# Binder design against Gp225

The target was the protein Gp225, and the site on it combined a patch of helices with two stretches of loop.

Target sequence: MAAKKLPNDALVTEILQKVSSAKTKKEKVELLQEYNNNALRAILIINFDESLEFLLPAGDVPFTPNDAPVGTEHTRLTQEYKGLYRYFKGGDSTLKGMKREQLFVQLLEGLTEQEANLLVSACNKDIQSKYRVTKAVVAEAFPSIEWGNRG

Starting sequence of the 86-residue minibinder: SDKEFLKELKKELSNFLKENKEEGLLPKDLFIEFRNFIRWNFEVGGFSPEIVNSPEFKEIIYELFDNIDDSDEREFLISFIEKYPQ

In silico complex, binder last:
């Protein structure tokens, strides 16, 4: 059954859930292409490219979830995706140590809880524990992505 | 605008190269950082298709190519130009 069309401002988590729920590889590829946006590709690159080495300490990154009321402005991955490269090896040599961690925590605390948790999961290469999406599906959907050699 | 962005990026690249070259070449770790910035913005849509296909963008990539002495990184830049601007 075709689910209702997602709104133009759907969260990346909502897109991934819709892709995860699709029954076939072909449907998953088509959904990724239909709901393609820059933040979606950024998250998928972070999750599926093993050559991206996350520079914060191992494990979950502690942050205080943003519990602002519904309808209150949050930042979103569609607003923040350009700067994500700074948190990975070979990205931004001027961003180091405690400042790097502080800025990443501030980013997480500005996002909706759903997107903050997604970003942490992608940094741990583990969105597939929640979303049935494979690297093969992503590579077919977005052939312009070059895998490997990012550090 | 995209053209203003490219002019500033080209100016910043030129200044960056002047300040950071050693014996006429960019140190490898700084080259890798700039390469990663370019690649990220291309893949996640930080550069518009108009930027990527422009002669100004190609000039930036070729200037970077001319300032490294690492055959694997040069080969990567060539394949990147051939794959992504198309």
């Amino acid at each position: 059954m075709a689910a209702k069309k997602l709104p133009n401002d759907a969260l990346v988590t909502e897109i991934l859930q819709k892709v995860s729920s699709a029954k076939t590889k072909k449907e998953k590829v088509e959904l990724l292409q239909e709901y393609n946006n820059n933040a979606l590709r950024a998250i998928l690159i972070i999750n599926f490219d093993e050559s991206l080495e996350f520079l914060l300490p191992a494990g979950d990154v502690p942050f205080t979830p943003n519990d602002a009321p519904v309808g209150t402005e949050h930042t979103r991955l569609t607003q923040e995706y350009k700067g994500l490269y700074r948190y990975f090896k070979g990205g931004d040599s001027t961003l180091k140590g405690m400042k790097r961690e502080q800025l990443f925590v501030q980013l997480l605390e500005g996002l909706t809880e759903q997107e903050a948790n997604l970003l942490v999961s992608a940094c741990n290469k583990d969105i597939q524990s929640k979303y049935r999406v494979t690297k093969a599906v992503v590579a077919e959907a977005f052939p312009s992505i070059e895998w490997g050699n990012r550090g | 605008s995209d053209k203003e962005f490219l002019k500033e990026l080209k100016k910043e690249l030129s200044n960056f190269l002047k300040e950071n070259k050693e014996e006429g070449l960019l140190p490898k770790d700084l080259f890798i950082e700039f390469r990663n910035f370019i690649r990220w913005n291309f893949e996640v849509g930080g550069f518009s298709p108009e930027i990527v296909n422009s002669p100004e963008f190609k000039e930036i990539i070729y200037e970077l190519f001319d300032n490294i002495d690492d055959s694997d990184e040069r080969e990567f830049l060539i394949s990147f130009i051939e794959k992504y601007p198309q």

The target's helices offered a largely hydrophobic surface, including Ala42, Ile45, Ile46, Tyr81, Leu84 and Tyr85. Its loops, Lys89 to Ser93 and Ser144 to Gly151, offered backbone groups and charged side chains. The binder approached mainly through its second helix.

All structures and binding outcomes here were computed rather than measured. Each design was built from and compared with the working design, the best so far, initially the starting sequence. Mutations were always in the binder.

## The second helix and the target's loops

The first design had glutamine in place of Glu33, threonine in place of Asn36 and leucine in place of Arg39. Glu33 had hydrogen-bonded to target Ser93, Asn36 to the backbone of target Gly90 and Arg150, and Arg39 to the backbone of target Glu146, Gly148 and Asn149. Predicted binding was far weaker. No reliable bound arrangement emerged, possibly because this polar network was disrupted.

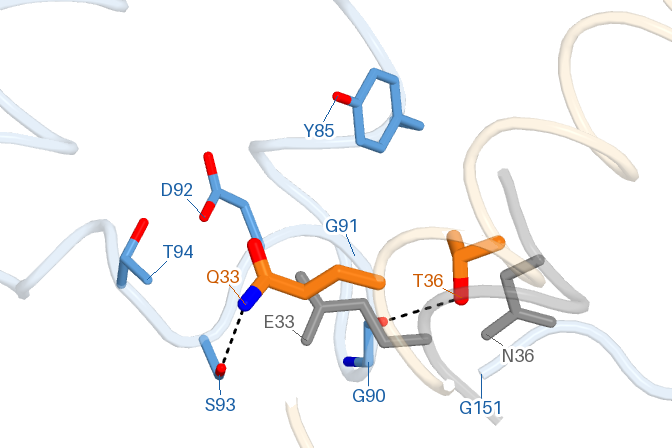
Glutamine in place of Glu33 and threonine in place of Asn36 (old side chains gray, new orange), with target Gly90 to Ser93 (blue). Throughout, dashed lines are the polar contacts of just the one model drawn; some don't hold up in repeat predictions, and the text doesn't count them.

Next came glutamine in place of Arg35, which had bonded to the backbone of target Asn149, with leucine in place of Asn36 and glutamate in place of Arg39. The modelled interaction got much weaker, and the binder's position became uncertain. Neither leucine nor a charged glutamate can donate side-chain hydrogen bonds, which may explain the loss.

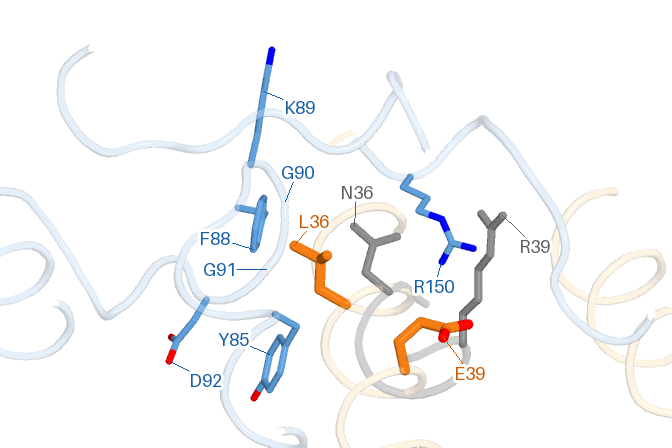
Glutamate in place of Arg39 and leucine in place of Asn36, overlaid on the earlier pose, with target Gly90 and Arg150.

Aspartate in place of Glu33, the partner of target Ser93, was paired with arginine in place of Lys83, which had touched target Ser144 and formed a salt bridge with target Glu146. The pair was predicted to be harmful. The Ser93 bonds and salt bridge survived, but binder positions 83 and 84 lost target Ser144, suggesting that shape mattered alongside charge.

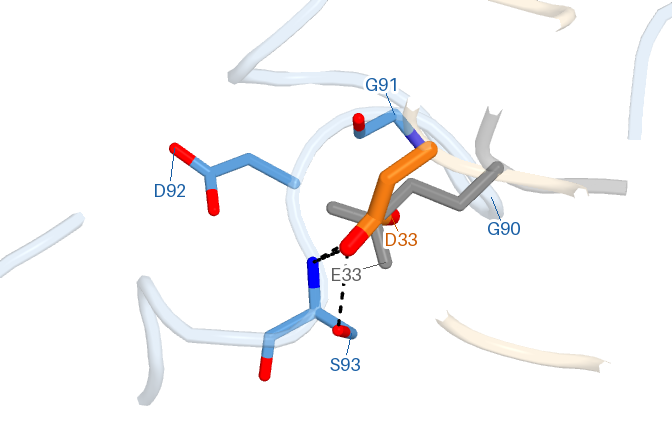
Aspartate in place of Glu33, with target Asp92 and Ser93.

## The end of the second helix and its neighbours

Leucine in place of Glu43 came with phenylalanine in place of Gly45. Glu43 had formed a salt bridge with target Arg150, while Gly45 had grazed target Asn38, Arg41 and Tyr81. This was expected to be a far weaker binder, and it had no dependable placement. Losing the charge or crowding the turn after the helix could have been responsible.

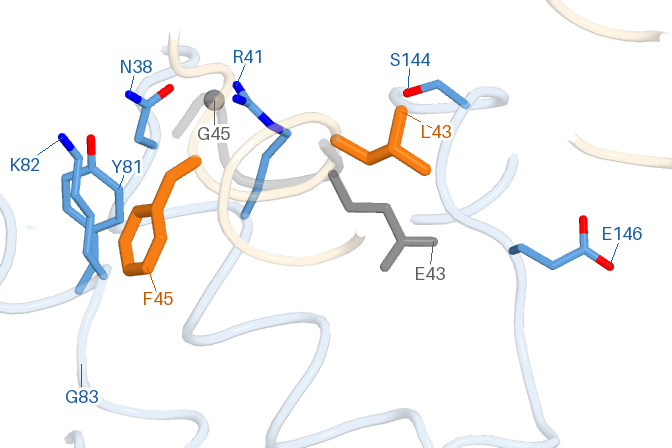
Leucine in place of Glu43 and phenylalanine in place of Gly45, overlaid on the earlier pose, with target Arg41, Tyr81 and Glu146.

Another design combined lysine in place of Arg35, phenylalanine in place of Val44 and glutamate in place of Asp72. Val44 had rested against target Ala42 and Tyr81, whereas Asp72 had no consistent partner. Predicted binding weakened sharply, leaving the complex ill-defined. An aromatic ring may have been too large for valine's space.

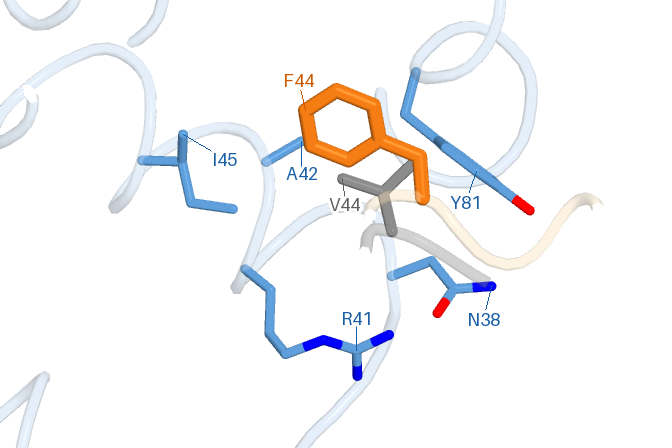
Phenylalanine in place of Val44, with target Ala42 and Tyr81.

Asparagine in place of Arg39 and isoleucine in place of Val44 accompanied tryptophan in place of Tyr84, which had bonded to the backbone of target Ser144. The set was predicted to be very harmful. No trustworthy contacts emerged, though asparagine was plausibly too short to reach arginine's partners.

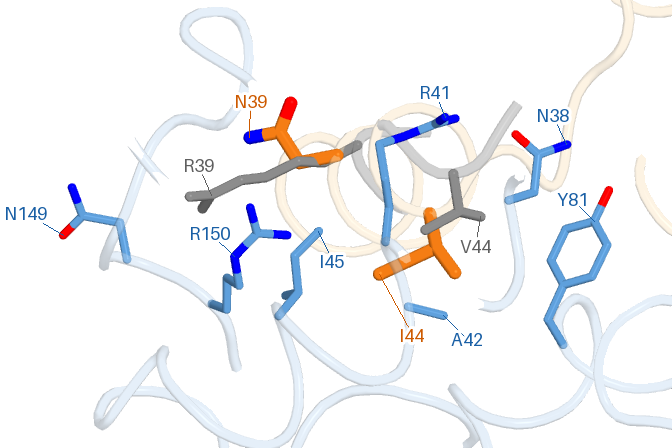
Isoleucine in place of Val44 and asparagine in place of Arg39, with target Ala42, Tyr81 and Asn149.

Proline went in place of both Arg39 and Glu43, each previously bonded to the backbone of target Glu146. The modelled interaction became far weaker, with no settled orientation. Proline lacks a backbone amide hydrogen, so it probably distorted the helix besides removing polar side chains.

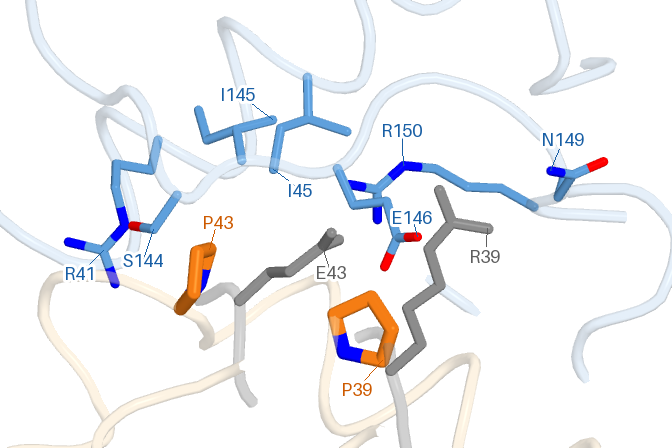
Proline in place of Arg39 and Glu43, with target Glu146, Asn149 and Arg150.

Lysine in place of Arg35 was then paired with leucine in place of Phe37, which had lain against target Tyr85. The combination was predicted to be harmless, though it brought no gain and was not kept. Leu37 still met target Tyr85, while Lys35 only brushed target Asn149. Apparently neither the ring nor Arg35's hydrogen bond was essential.

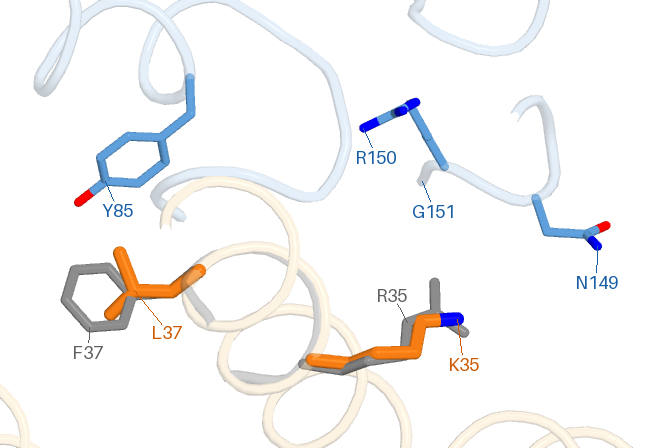
Lysine in place of Arg35 and leucine in place of Phe37, with target Tyr85 and Asn149.

Tyrosine in place of Trp40 came with leucine in place of both Val44 and Gly45. Trp40 had nestled among target Ala42, Ile45, Ile46, Lys82, Leu84 and Tyr85, bonding to the backbone of target Tyr81 and Lys82. Predicted binding was much weaker and the geometry unreliable. Tyrosine may have underfilled the pocket, or the leucines crowded its edge.

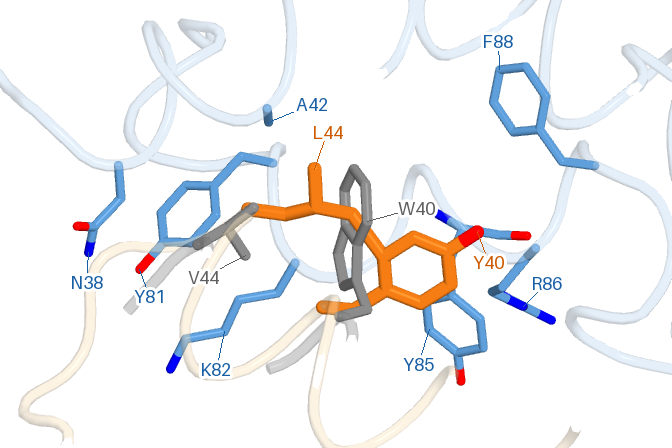
Tyrosine in place of Trp40 and leucine in place of Val44, overlaid on the earlier pose, with target Ala42, Tyr81 and Tyr85.

The next design had lysine in place of Asn15, which had no regular target contact, and threonine in place of Val44, whose backbone had bonded to target Asn38. Predicted binding was stronger, and this became the working design. Thr44 still touched target Ala42 and Tyr81, but its backbone now bonded to target Arg41; Lys15 found no partner. Threonine resembles valine in shape, and its hydroxyl may have suited this partly polar edge.

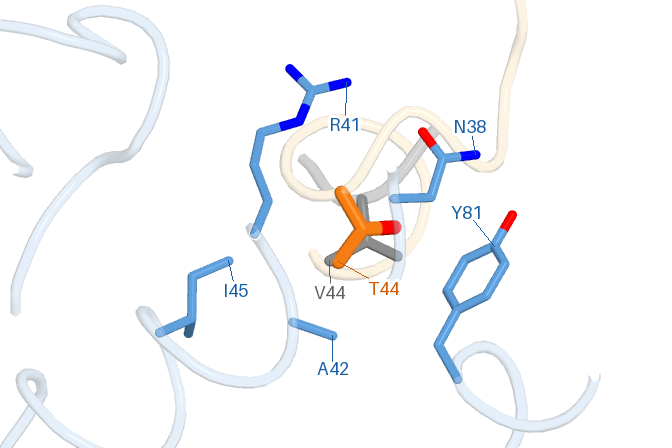
Threonine in place of Val44, with target Asn38, Arg41, Ala42 and Tyr81.

## The central face of the second helix

Tyrosine went in place of both Asn36 and Phe37, with aspartate in place of Glu43, altering partners of target Gly90, Tyr85 and Arg150. The modelled interaction got weaker. Tyr37 kept its contact and Asp43 its salt bridge, but Asp43 lost the bond to target Glu146, and Tyr36 traded hydrogen bonds for broad packing. That packing seemingly could not compensate.

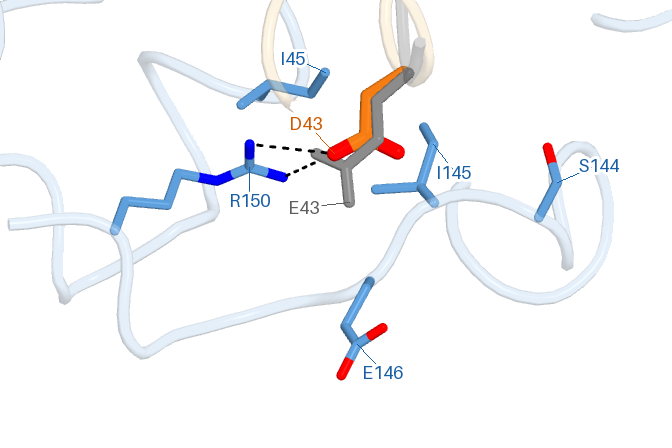
Aspartate in place of Glu43, with target Ile145, Glu146 and Arg150.

Valine in place of Thr44, which had bonded to target Arg41, came with lysine in place of Glu50, a residue outside the interface. This was expected to be a weaker binder. Position 44's backbone bond returned to target Asn38, and Gly45 lost its own bond to that residue. Since Lys15 remained, the reversal pointed to threonine as the earlier benefit, although neither design changed position 44 alone.

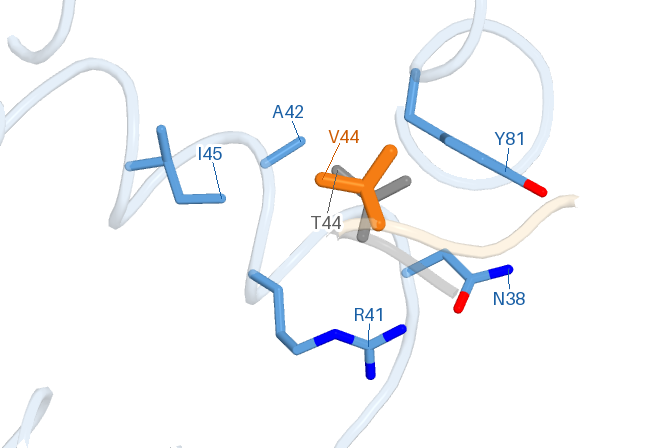
Valine in place of Thr44, with target Asn38, Arg41 and Tyr81.

Tyrosine in place of both Phe37 and Arg39, with leucine in place of Glu43, changed residues that had met target Tyr85, Glu146 and Arg150. Predicted binding fell steeply, and the binder could not be placed with confidence. Removing the polar groups at positions 39 and 43 was a likely cause.

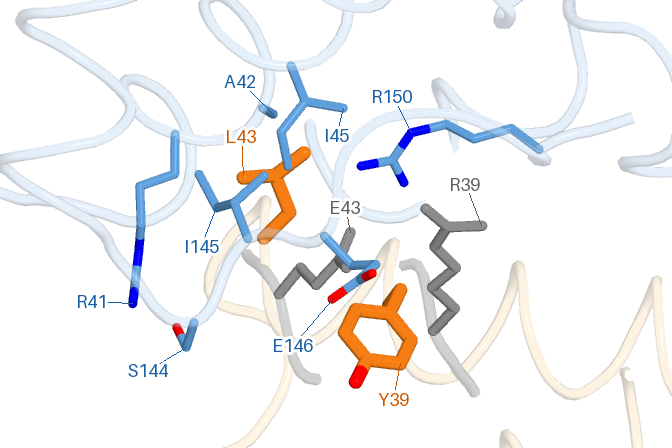
Tyrosine in place of Arg39 and leucine in place of Glu43, overlaid on the earlier pose, with target Glu146 and Arg150.

Histidine in place of Asn36, which had bridged the target's loops, accompanied leucine in place of Phe37. Together they were predicted to be harmful. His36 kept the backbone bonds and added packing, and Leu37 still touched target Tyr85, so the contacts did not explain the result. Leucine's earlier tolerance cast suspicion on the bulkier histidine.

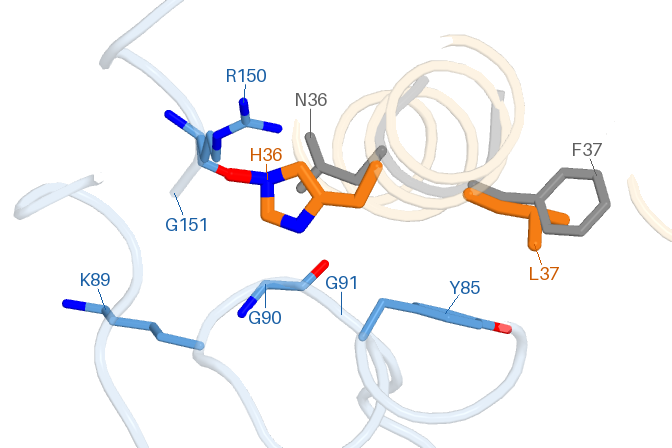
Histidine in place of Asn36 and leucine in place of Phe37, with target Tyr85, Gly90 and Arg150.

Phenylalanine in place of the pocket-filling Trp40 was combined with lysine in place of Arg35 and glutamate in place of Lys83, which by now only skimmed target Glu146. The modelled interaction got far weaker, with no clear binding mode. Phenylalanine lacks tryptophan's size and hydrogen-bond donor, and Glu83 may also have repelled target Glu146.

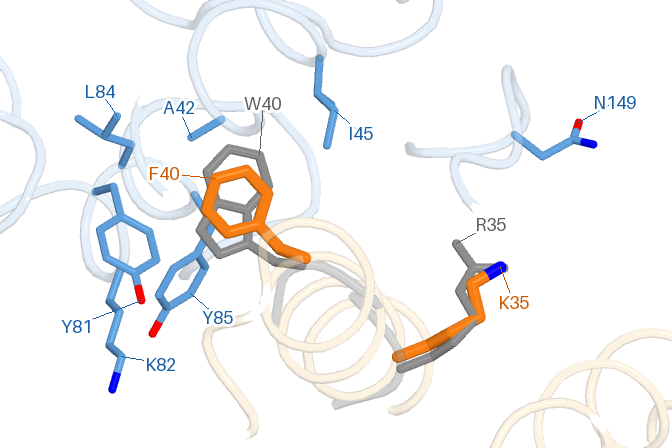
Phenylalanine in place of Trp40 and lysine in place of Arg35, with target Ile45, Tyr81, Leu84 and Asn149.

## The second helix and the flanking helices

Lysine went in place of both Ile32 and Arg35, with arginine in place of Leu77. Ile32 had lightly touched target Gly90 and Gly151, while Leu77 had no stable target partner. Predicted binding was weaker. Lys32 bonded to the backbone of target Gly151, but Lys35 and Arg77 made no lasting contact. Replacing hydrophobic residues with charges may have disturbed the binder's own packing.

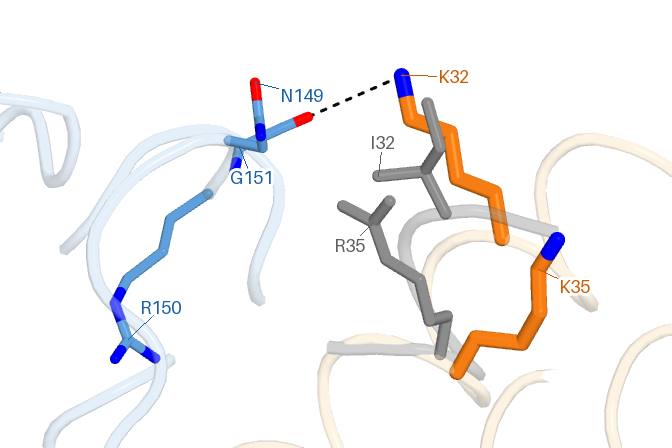
Lysine in place of Ile32 and Arg35, with target Asn149 to Gly151.

Another design used phenylalanine in place of Trp40, alanine in place of Glu43 and asparagine in place of Gly45, whose backbone had bonded to target Asn38. It was expected to be a much weaker binder, and its placement was doubtful. The pocket, salt bridge and turn had all changed, so any could have contributed.

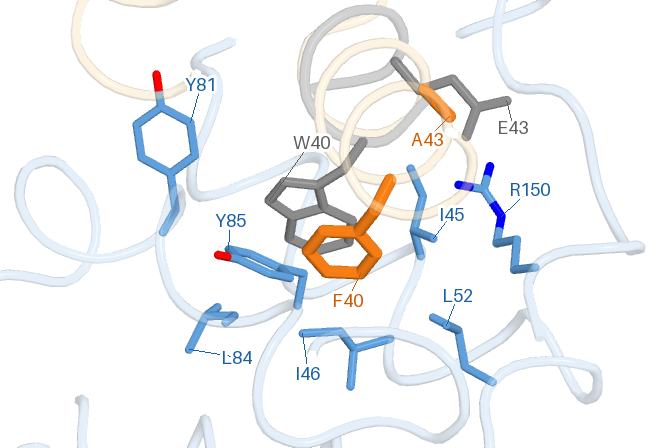
Phenylalanine in place of Trp40 and alanine in place of Glu43, with target Ile45, Tyr85 and Arg150.

Lysine was put in place of both Asn36 and Arg39, which had bonded to the target's loop backbone. This was predicted to be strongly harmful. Lys36 bonded to target Gly151 instead of Gly90 and Arg150, and both Lys39 and Arg35 lacked the former bonds to target Asn149. Lysine's amine apparently could not reproduce the original donors' geometry.

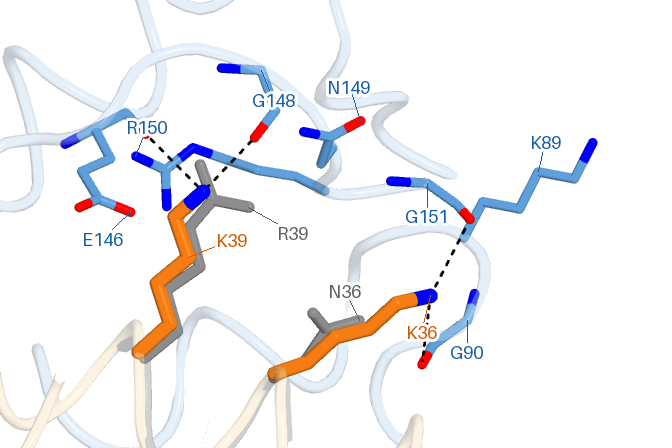
Lysine in place of Asn36 and Arg39, with target Gly90, Glu146, Asn149 and Gly151.

Asparagine in place of Glu12 and tyrosine in place of Glu19, both first-helix positions without persistent target contacts, came with lysine in place of Arg35, the partner of target Asn149. Predicted binding was far stronger, and all three mutations were kept. Asn12 and Tyr19 stayed off the interface and Lys35 merely grazed target Asn149, but binder Phe5 now met target Lys82 and binder Phe80 met target Glu146. The mutated residues' contacts did not explain the gain; reduced negative charge or a small shift of the helices might have contributed.

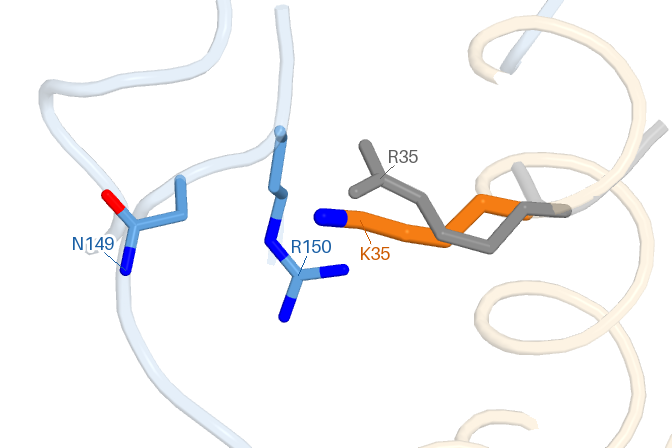
Lysine in place of Arg35, with target Asn149 and Arg150.

## The whole interface

That last design was the best overall, with far stronger predicted binding than the start. It carried Asn12, Lys15, Tyr19, Lys35 and Thr44, and its interface was modelled with confidence.

Final sequence: SDKEFLKELKKNLSKFLKYNKEEGLLPKDLFIEFKNFIRWNFETGGFSPEIVNSPEFKEIIYELFDNIDDSDEREFLISFIEKYPQ

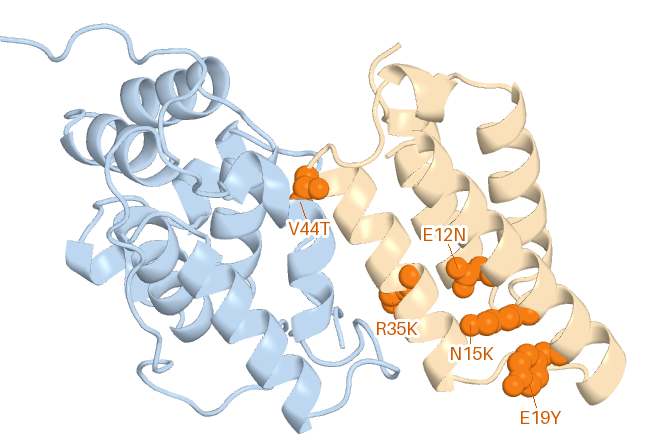
The final complex, with the target pale blue, the binder pale orange and side chains that differ from the start as orange spheres.

The predictions favored a binder helix with tryptophan at 40, filling the target's hydrophobic pocket while bonding to its backbone. Around it they favored asparagine at 36 and arginine at 39 for the loop backbones, glutamate at 43 for target Arg150, and glutamate at 33 beside target Ser93. Compact threonine suited position 44, followed by glycine at the turn. Leucine at 37 and lysine at 35 were tolerated, while Phe5, Phe76, Phe80 and Lys83 supplied flanking contacts.

Because mutations always came in groups, these preferences remained inferences. The changes to avoid, by prediction, were smaller rings at 40, bulk at 44 or 45, proline within the helix, and replacements at 36, 39 or 43, even those that preserved charge.